Q: The target is a WXG100 family type VII secretion target from a Chloroflexota bacterium: MVSMPGLGDADACDRAAGDCDRAAQQLDGPIQSLSSVRGTVSSGWQGTAADSLGQSVQDRQKTLRQAQTDLRGAASSLRAAASQIRDAYRAQQQRQAQQRSSAALSH

The starting design is a 94-residue minibinder: PKKKKKKKKDDDKEDELIKLLKELYQVDRRTLSIFMNLIRKLEKAGGGGGSPSKILTDIAKKVAAYWKNTFKDKDMIELAEEFAEEFLARMAKS

This is the structural model for those sequences.
Amino acid sequence: MVSMPGLGDADACDRAAGDCDRAAQQLDGPIQSLSSVRGTVSSGWQGTAADSLGQSVQDRQKTLRQAQTDLRGAASSLRAAASQIRDAYRAQQQRQAQQRSSAALSH
Amino acid sequence: PKKKKKKKKDDDKEDELIKLLKELYQVDRRTLSIFMNLIRKLEKAGGGGGSPSKILTDIAKKVAAYWKNTFKDKDMIELAEEFAEEFLARMAKS
Repeated sequence: MVSMPGLGDADACDRAAGDCDRAAQQLDGPIQSLSSVRGTVSSGWQGTAADSLGQSVQDRQKTLRQAQTDLRGAASSLRAAASQIRDAYRAQQQRQAQQRSSAALSH
Repeated sequence: PKKKKKKKKDDDKEDELIKLLKELYQVDRRTLSIFMNLIRKLEKAGGGGGSPSKILTDIAKKVAAYWKNTFKDKDMIELAEEFAEEFLARMAKS
């Protein structure tokens, strides 16, 4: 898109950033549950199958923690985009105001 | 101290196994819900055709990739079920 970004686009970026942060926070629950399962497996069970399950649980946990990190990074990028949109909008308003002042002075 | 109830320990482990399977199923369900809800919100925001549509779409694709990786072939649930089958076979043999 195009044409010109407006303050509505900046608000949408801020809202999406919040959604990314909330999803990252919500992943704390599944991650904590996986830690509990890992503890149960490692303290109560032995053998190749228990080791394989423990490793799979750990791998899932690592994937979810990486997702949290990436979602929080996406939120930061979206907030930066929102700020850039707002700065561009204000710079355009300032140029238009100066142009109108110059036109008025030609009288 | 650890003590041991020899036969009751096996019964307790069966209960732990059932609880563990339930917990793993809930982890997958909760994780899926979190990713699906976020994807839907990001696509809605990006589908409006506004200026940030590409960044929102790219984030939605990354979230979808995490969902796909979470449910890959060597699935955590499948390994837990294999683990349970092995334990129960051992109990039936003794």

How does it sit?

A: Its first helix runs along the target from Trp45 to Ala16, the second meets target Arg60 through Leu78, and the third covers target Trp45, Leu53 and Val57. Contacts are mostly nonpolar, with a salt bridge from binder Asp28 to target Arg60. Every structure and binding change here is computed, not measured. Each candidate is built from and compared with the template, the best design so far.

Q: Binder Leu38 touches target Asp19, Cys20, Ala23 and Leu71; binder Leu56 touches target Leu78. Any binding benefit from L38F/L56I?

A: None; it's a predicted liability. Phe38 keeps those partners, but Ile56 only grazes the target, and binder Thr70 loses its backbone hydrogen bond to target Arg60. The new shapes may fit less well.

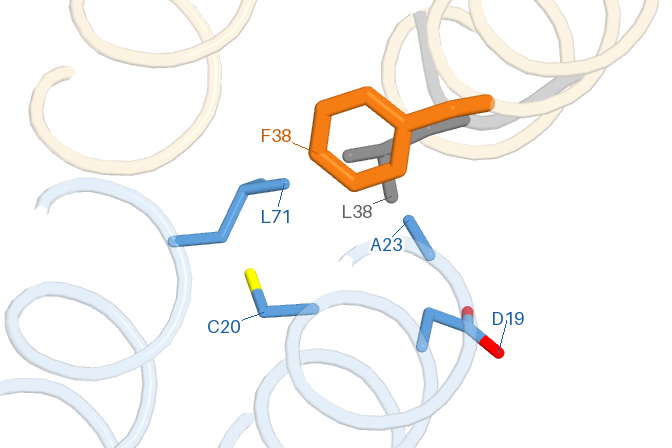
L38F beside target Asp19, Cys20, Ala23 and Leu71, with the old side chain gray, the new orange and target residues blue. Here and below, any dashes link polar atoms that lie close in one sampled model; the discussion ignores those that don't recur across predictions.

Q: Binder Arg30 meets target Pro30, and binder loop residue Pro52 meets target Asp9 and Cys13. Is R30E/P52E worth pursuing?

A: Not for binding, which is predicted to stay about level. Glu30 keeps its contact, while Glu52 brings a like charge near target Asp9 without evident net cost.

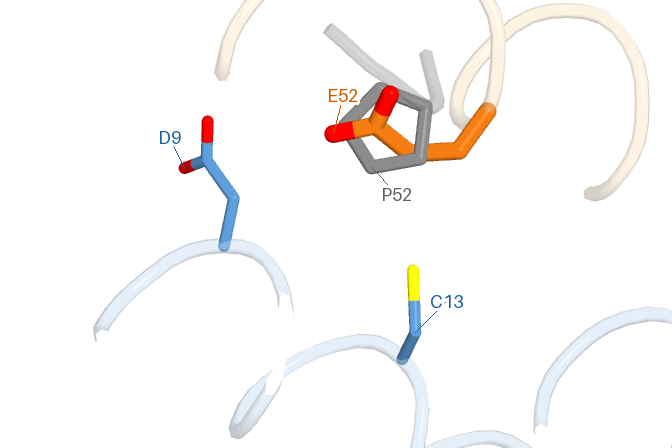
P52E with target Asp9 and Cys13.

Q: In the binder's third helix, Met76 contacts target Leu34, Val57 and Arg60, while Glu86 brushes target Ala49. Would M76V/E86L bind more strongly or weakly?

A: More weakly, by prediction. Leu86 settles against target Ala49, but Val76 scarcely reaches target Arg60. Valine may be too short to replace methionine.

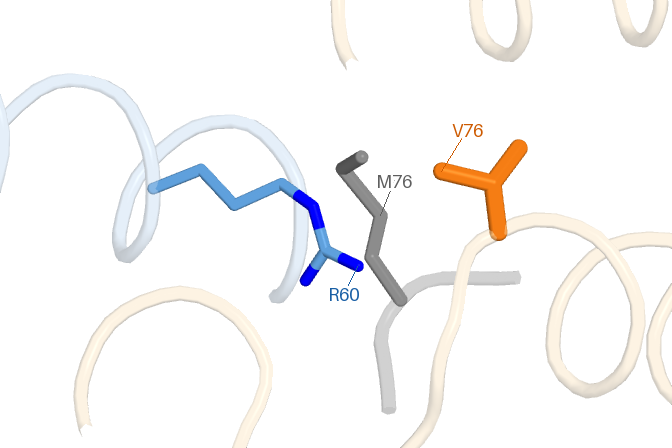
M76V with target Arg60, the old binder laid onto the new pose.

Q: Binder Leu17 rests on target Trp45; binder Leu79 skims target Ser52, Leu53 and Ser56. Is binding gained or reduced with L17N/L79K?

A: Reduced, in the model. Asn17 hydrogen-bonds to target Trp45, but Lys79 has no stable partner, and binder Met76 loses target Leu34 and Val57. Polar replacements probably loosen this nonpolar region.

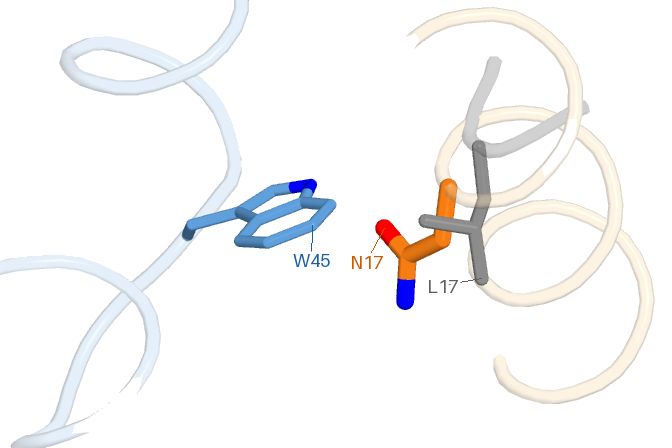
L17N with target Trp45.

Q: Binder Gly49 has no steady contact; binder Tyr66, in the second helix, touches target Ala67 and hydrogen-bonds to Asp70. How would G49S/Y66H change the interaction?

A: It is predicted to strengthen it, so this becomes the template. His66 keeps those interactions and adds target Gln66, while Ser49 brushes target Asp9. Histidine may suit this polar patch, though either substitution could be responsible.

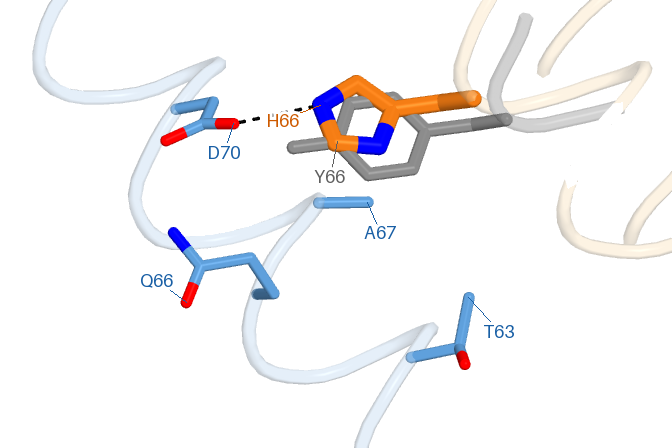
Y66H with target Thr63, Gln66, Ala67 and Asp70.

Q: Binder Ile34 lies against target Ala23, Gln26, Leu27 and Pro30, and binder Ile55 against target Leu78. Does I34L/I55Y bind more poorly, as my colleague thinks?

A: Yes, the prediction is far worse. No reliable binding arrangement emerges, so contacts can't explain it. Altered branching or added bulk might spoil the fit.

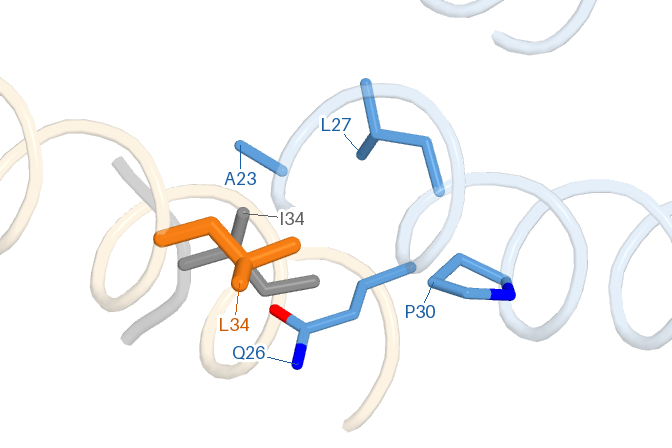
I34L with target Ala23, Gln26, Leu27 and Pro30.

Q: Binder Arg30 still meets target Pro30, and binder Met76 target Leu34, Val57 and Arg60. Any benefit from R30T/M76D?

A: None; predicted binding suffers. Thr30 keeps its contact, but Asp76 holds none, and binder Ala80 loses target Leu53. As with valine, losing methionine's nonpolar reach is a plausible cause.

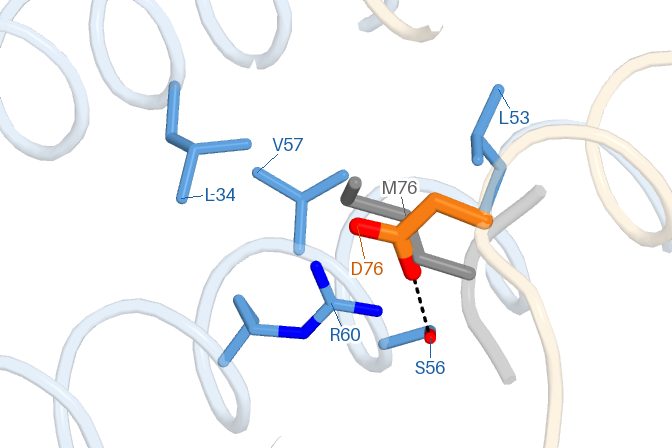
M76D with target Leu34, Leu53, Ser56, Val57 and Arg60.

Q: Binder Glu23 touches target Val37; binder His66 touches target Gln66, Ala67 and Asp70. Is E23L/H66D worth pursuing?

A: Not for binding; it's computed to be about unchanged. Leu23 adds target Ser33, while Asp66 loses the hydrogen bond and sits near like-charged target Asp70. The effects may cancel, or both be small.

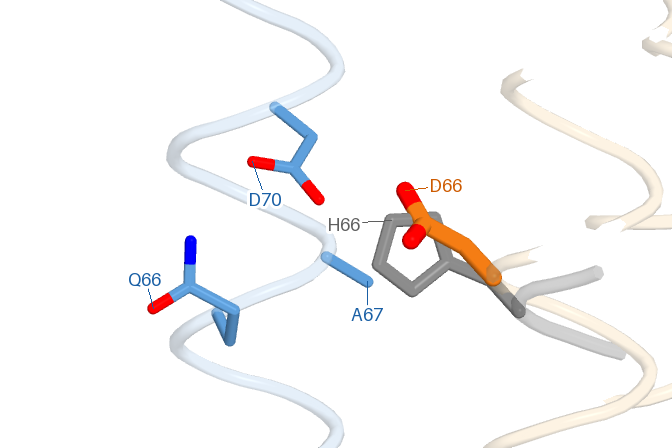
H66D with target Gln66, Ala67 and Asp70.

Q: Binder Glu23 meets target Val37, and binder Ile59 meets target Ala74 and Leu78. Would E23D/I59A make a stronger or weaker binder?

A: Neither; predicted binding is comparable. Both shorter side chains keep only faint contact, while binder Leu42 gains target Ala16 and Cys20. Neither original side chain seems essential.

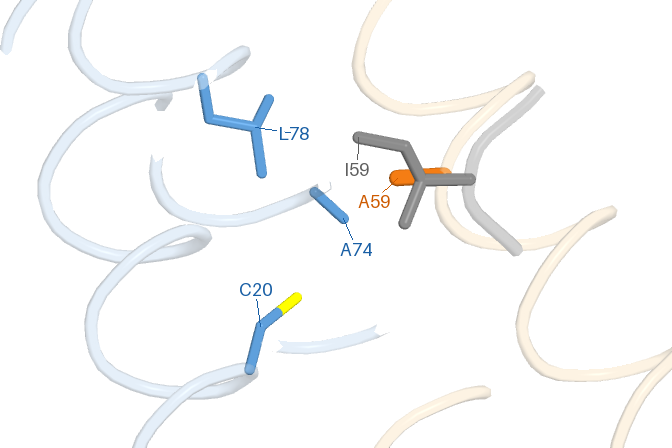
I59A with target Cys20, Ala74 and Leu78.

Q: Binder Leu20 and Glu23 both lean on target Val37. Is binding gained or reduced with L20H/E23S?

A: Greatly reduced, by prediction. His20 shifts to target Thr40, Ser23 hardly reaches target Val37, and binder Glu16 loses target Trp45. Since position 23 tolerates other substitutions, losing the nonpolar leucine is the likelier cause.

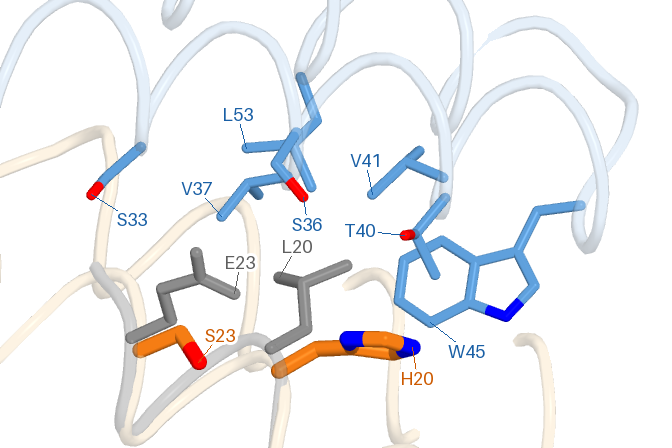
L20H/E23S with target Ser33, Ser36, Val37, Thr40, Val41, Trp45 and Leu53.

Q: Binder Leu24 contacts target Val37; binder Phe35 contacts target Leu27, Leu64 and Ala67. How would L24G/F35I change the interaction?

A: It is expected to weaken it severely, leaving no dependable complex to inspect. Both substitutions remove nonpolar bulk, and glycine may also destabilize the first helix.

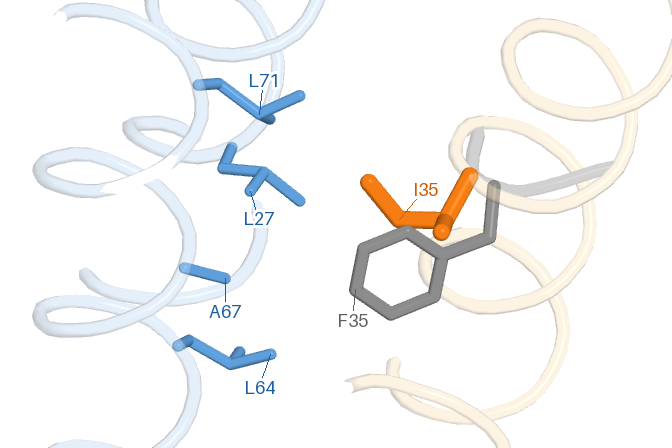
F35I with target Leu27, Leu64, Ala67 and Leu71.

Q: Binder Leu24 meets target Val37, and binder loop residue Asp75 grazes target Ser56 and Arg60. My colleague expects poorer binding from L24K/D75N. Do you?

A: Yes, far poorer in the prediction, with no trustworthy placement on the target. Both candidates lacking Leu24 fare badly, suggesting a need for nonpolar bulk there, though neither isolates it.

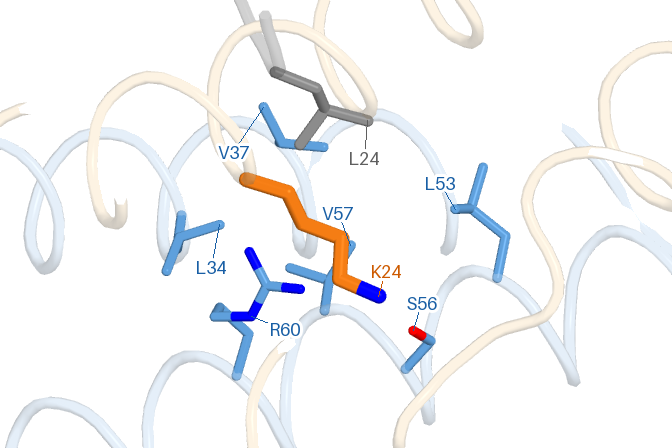
L24K laid onto the earlier design's pose, with target Leu34, Val37, Leu53, Ser56, Val57 and Arg60.

Q: Binder Gly48, ending the first helix, has no steady partner; binder Ser49 brushes target Asp9. Any benefit from G48E/S49A?

A: Yes, a predicted benefit, and this becomes the template. Neither new side chain adds contact, but the backbones of binder Gly50 and Ser51 now hydrogen-bond to target Asp9. The pair may steady the helix end and position the loop.

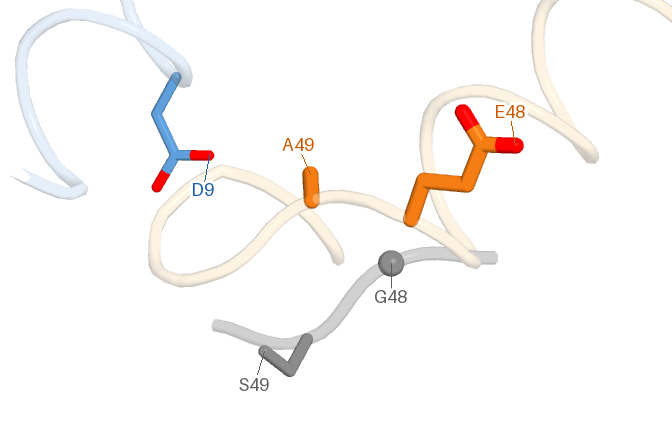
G48E/S49A with target Asp9, the old binder laid onto the new pose.

Q: Binder Glu16 touches target Thr40 and Trp45; binder Leu79 skims target Ser52, Leu53 and Ser56. Is E16A/L79N worth pursuing?

A: No, it's predicted to bind far worse. Ala16 keeps only target Trp45 and Asn79 disengages. Binder Lys13 loses target Gly44 and Trp45, and binder Leu24 loses target Val37. Both polar replacements of Leu79 accompany losses, so it may matter despite its light contact.

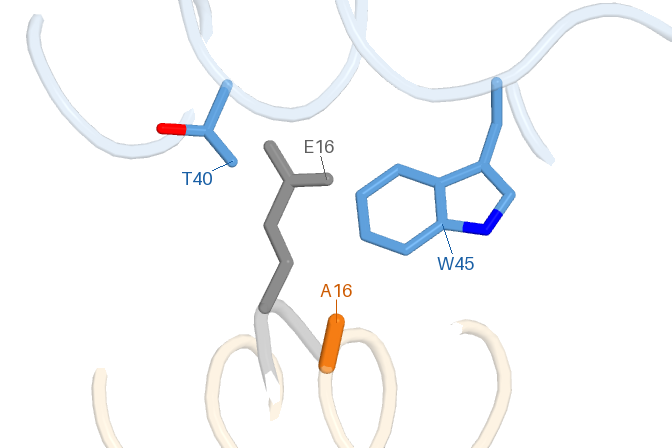
E16A with target Thr40 and Trp45.

Q: Binder Glu16 meets target Thr40 and Trp45, while binder Ala45 has no stable contact. Would E16F/A45Y be stronger or weaker?

A: Weaker, as modelled. Phe16 keeps both partners, and Tyr45 reaches target Arg15, Ala16 and Asp19, hydrogen-bonding to the last. Binder Lys13 again loses its hold, but the contacts don't clearly explain the decline.

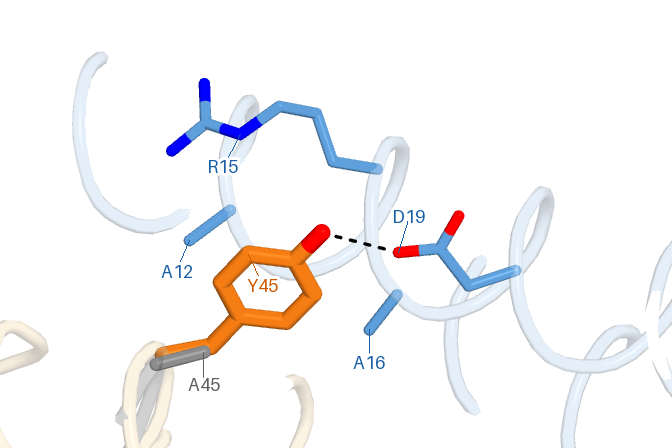
A45Y with target Ala12, Arg15, Ala16 and Asp19.

Q: Binder Ile59 contacts target Ala74 and Leu78; binder loop residue Phe71 grazes target Arg60. Is binding gained or reduced with I59K/F71E?

A: Neither; the prediction is about level. Both new residues lack steady contact, and the loop's hydrogen bonds to target Asp9 disappear. New contacts from binder Thr31 and Leu42 may compensate.

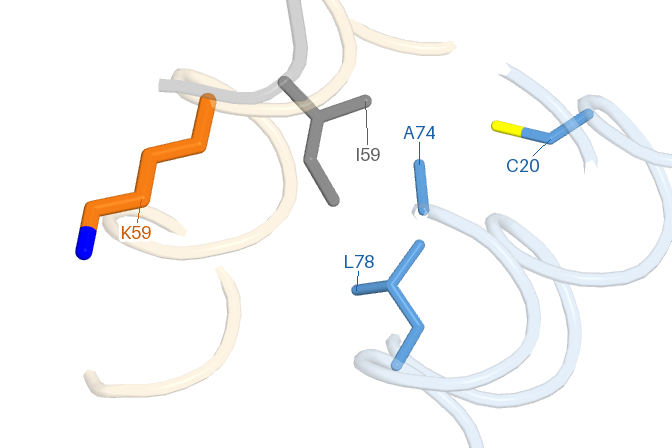
I59K with target Cys20, Ala74 and Leu78.

Q: Binder Glu16 touches target Thr40 and Trp45, and binder Ile55 target Ser77 and Leu78. How would E16F/I55L change the interaction?

A: It likely wouldn't, by prediction. Phe16 keeps target Thr40, and Leu55 keeps target Leu78. Binder Lys13 loses its contacts here too, so that loss alone probably doesn't explain the earlier declines.

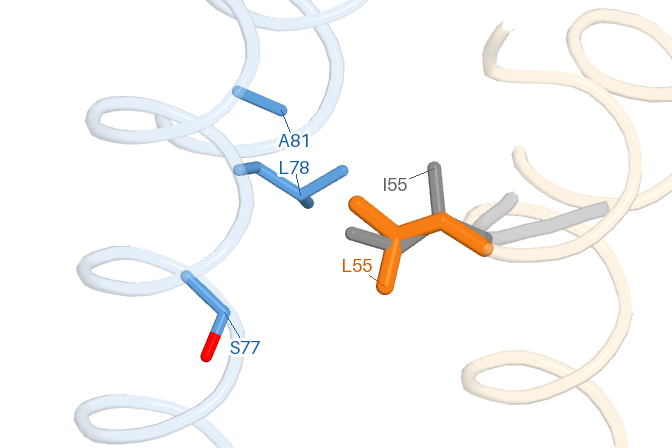
I55L with target Ser77, Leu78 and Ala81.

Q: Which design comes out best overall?

A: The template carrying G48E/G49A/Y66H relative to the start, with better predicted binding and a confidently modelled interface: PKKKKKKKKDDDKEDELIKLLKELYQVDRRTLSIFMNLIRKLEKAGGEAGSPSKILTDIAKKVAAHWKNTFKDKDMIELAEEFAEEFLARMAKS

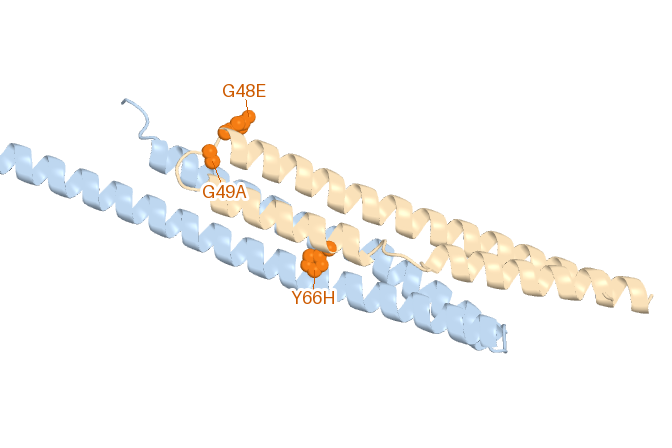
The final complex, target pale blue and binder pale orange, with side chains that differ from the start as orange spheres.

Q: What does this target want from a binder?

A: The predictions favor a long nonpolar face. Binder Leu17, Phe83 and Phe87 gather at target Trp45; binder Leu20 and Leu24 cover target Val37; binder Ile34, Phe35 and Leu38 bridge the target's helices; binder Ile55 and Leu56 meet target Leu78. Binder position 76 appears to need methionine's reach toward target Leu34 and Val57.

Among polar features, the favored design has binder Asp28 and Thr70 at target Arg60, binder His66 at target Asp70, and binder Glu48 and Ala49 preceding a loop that hydrogen-bonds to target Asp9. Binder positions 23, 30 and 59 look tolerant.

Because substitutions come in pairs, lessons about single positions are inferences. Still, the predictions argue against polar or much smaller residues at binder positions 17, 20, 24, 76 and 79, against reshaping 34, 35, 38 and 56, and against a bulky aromatic at 55.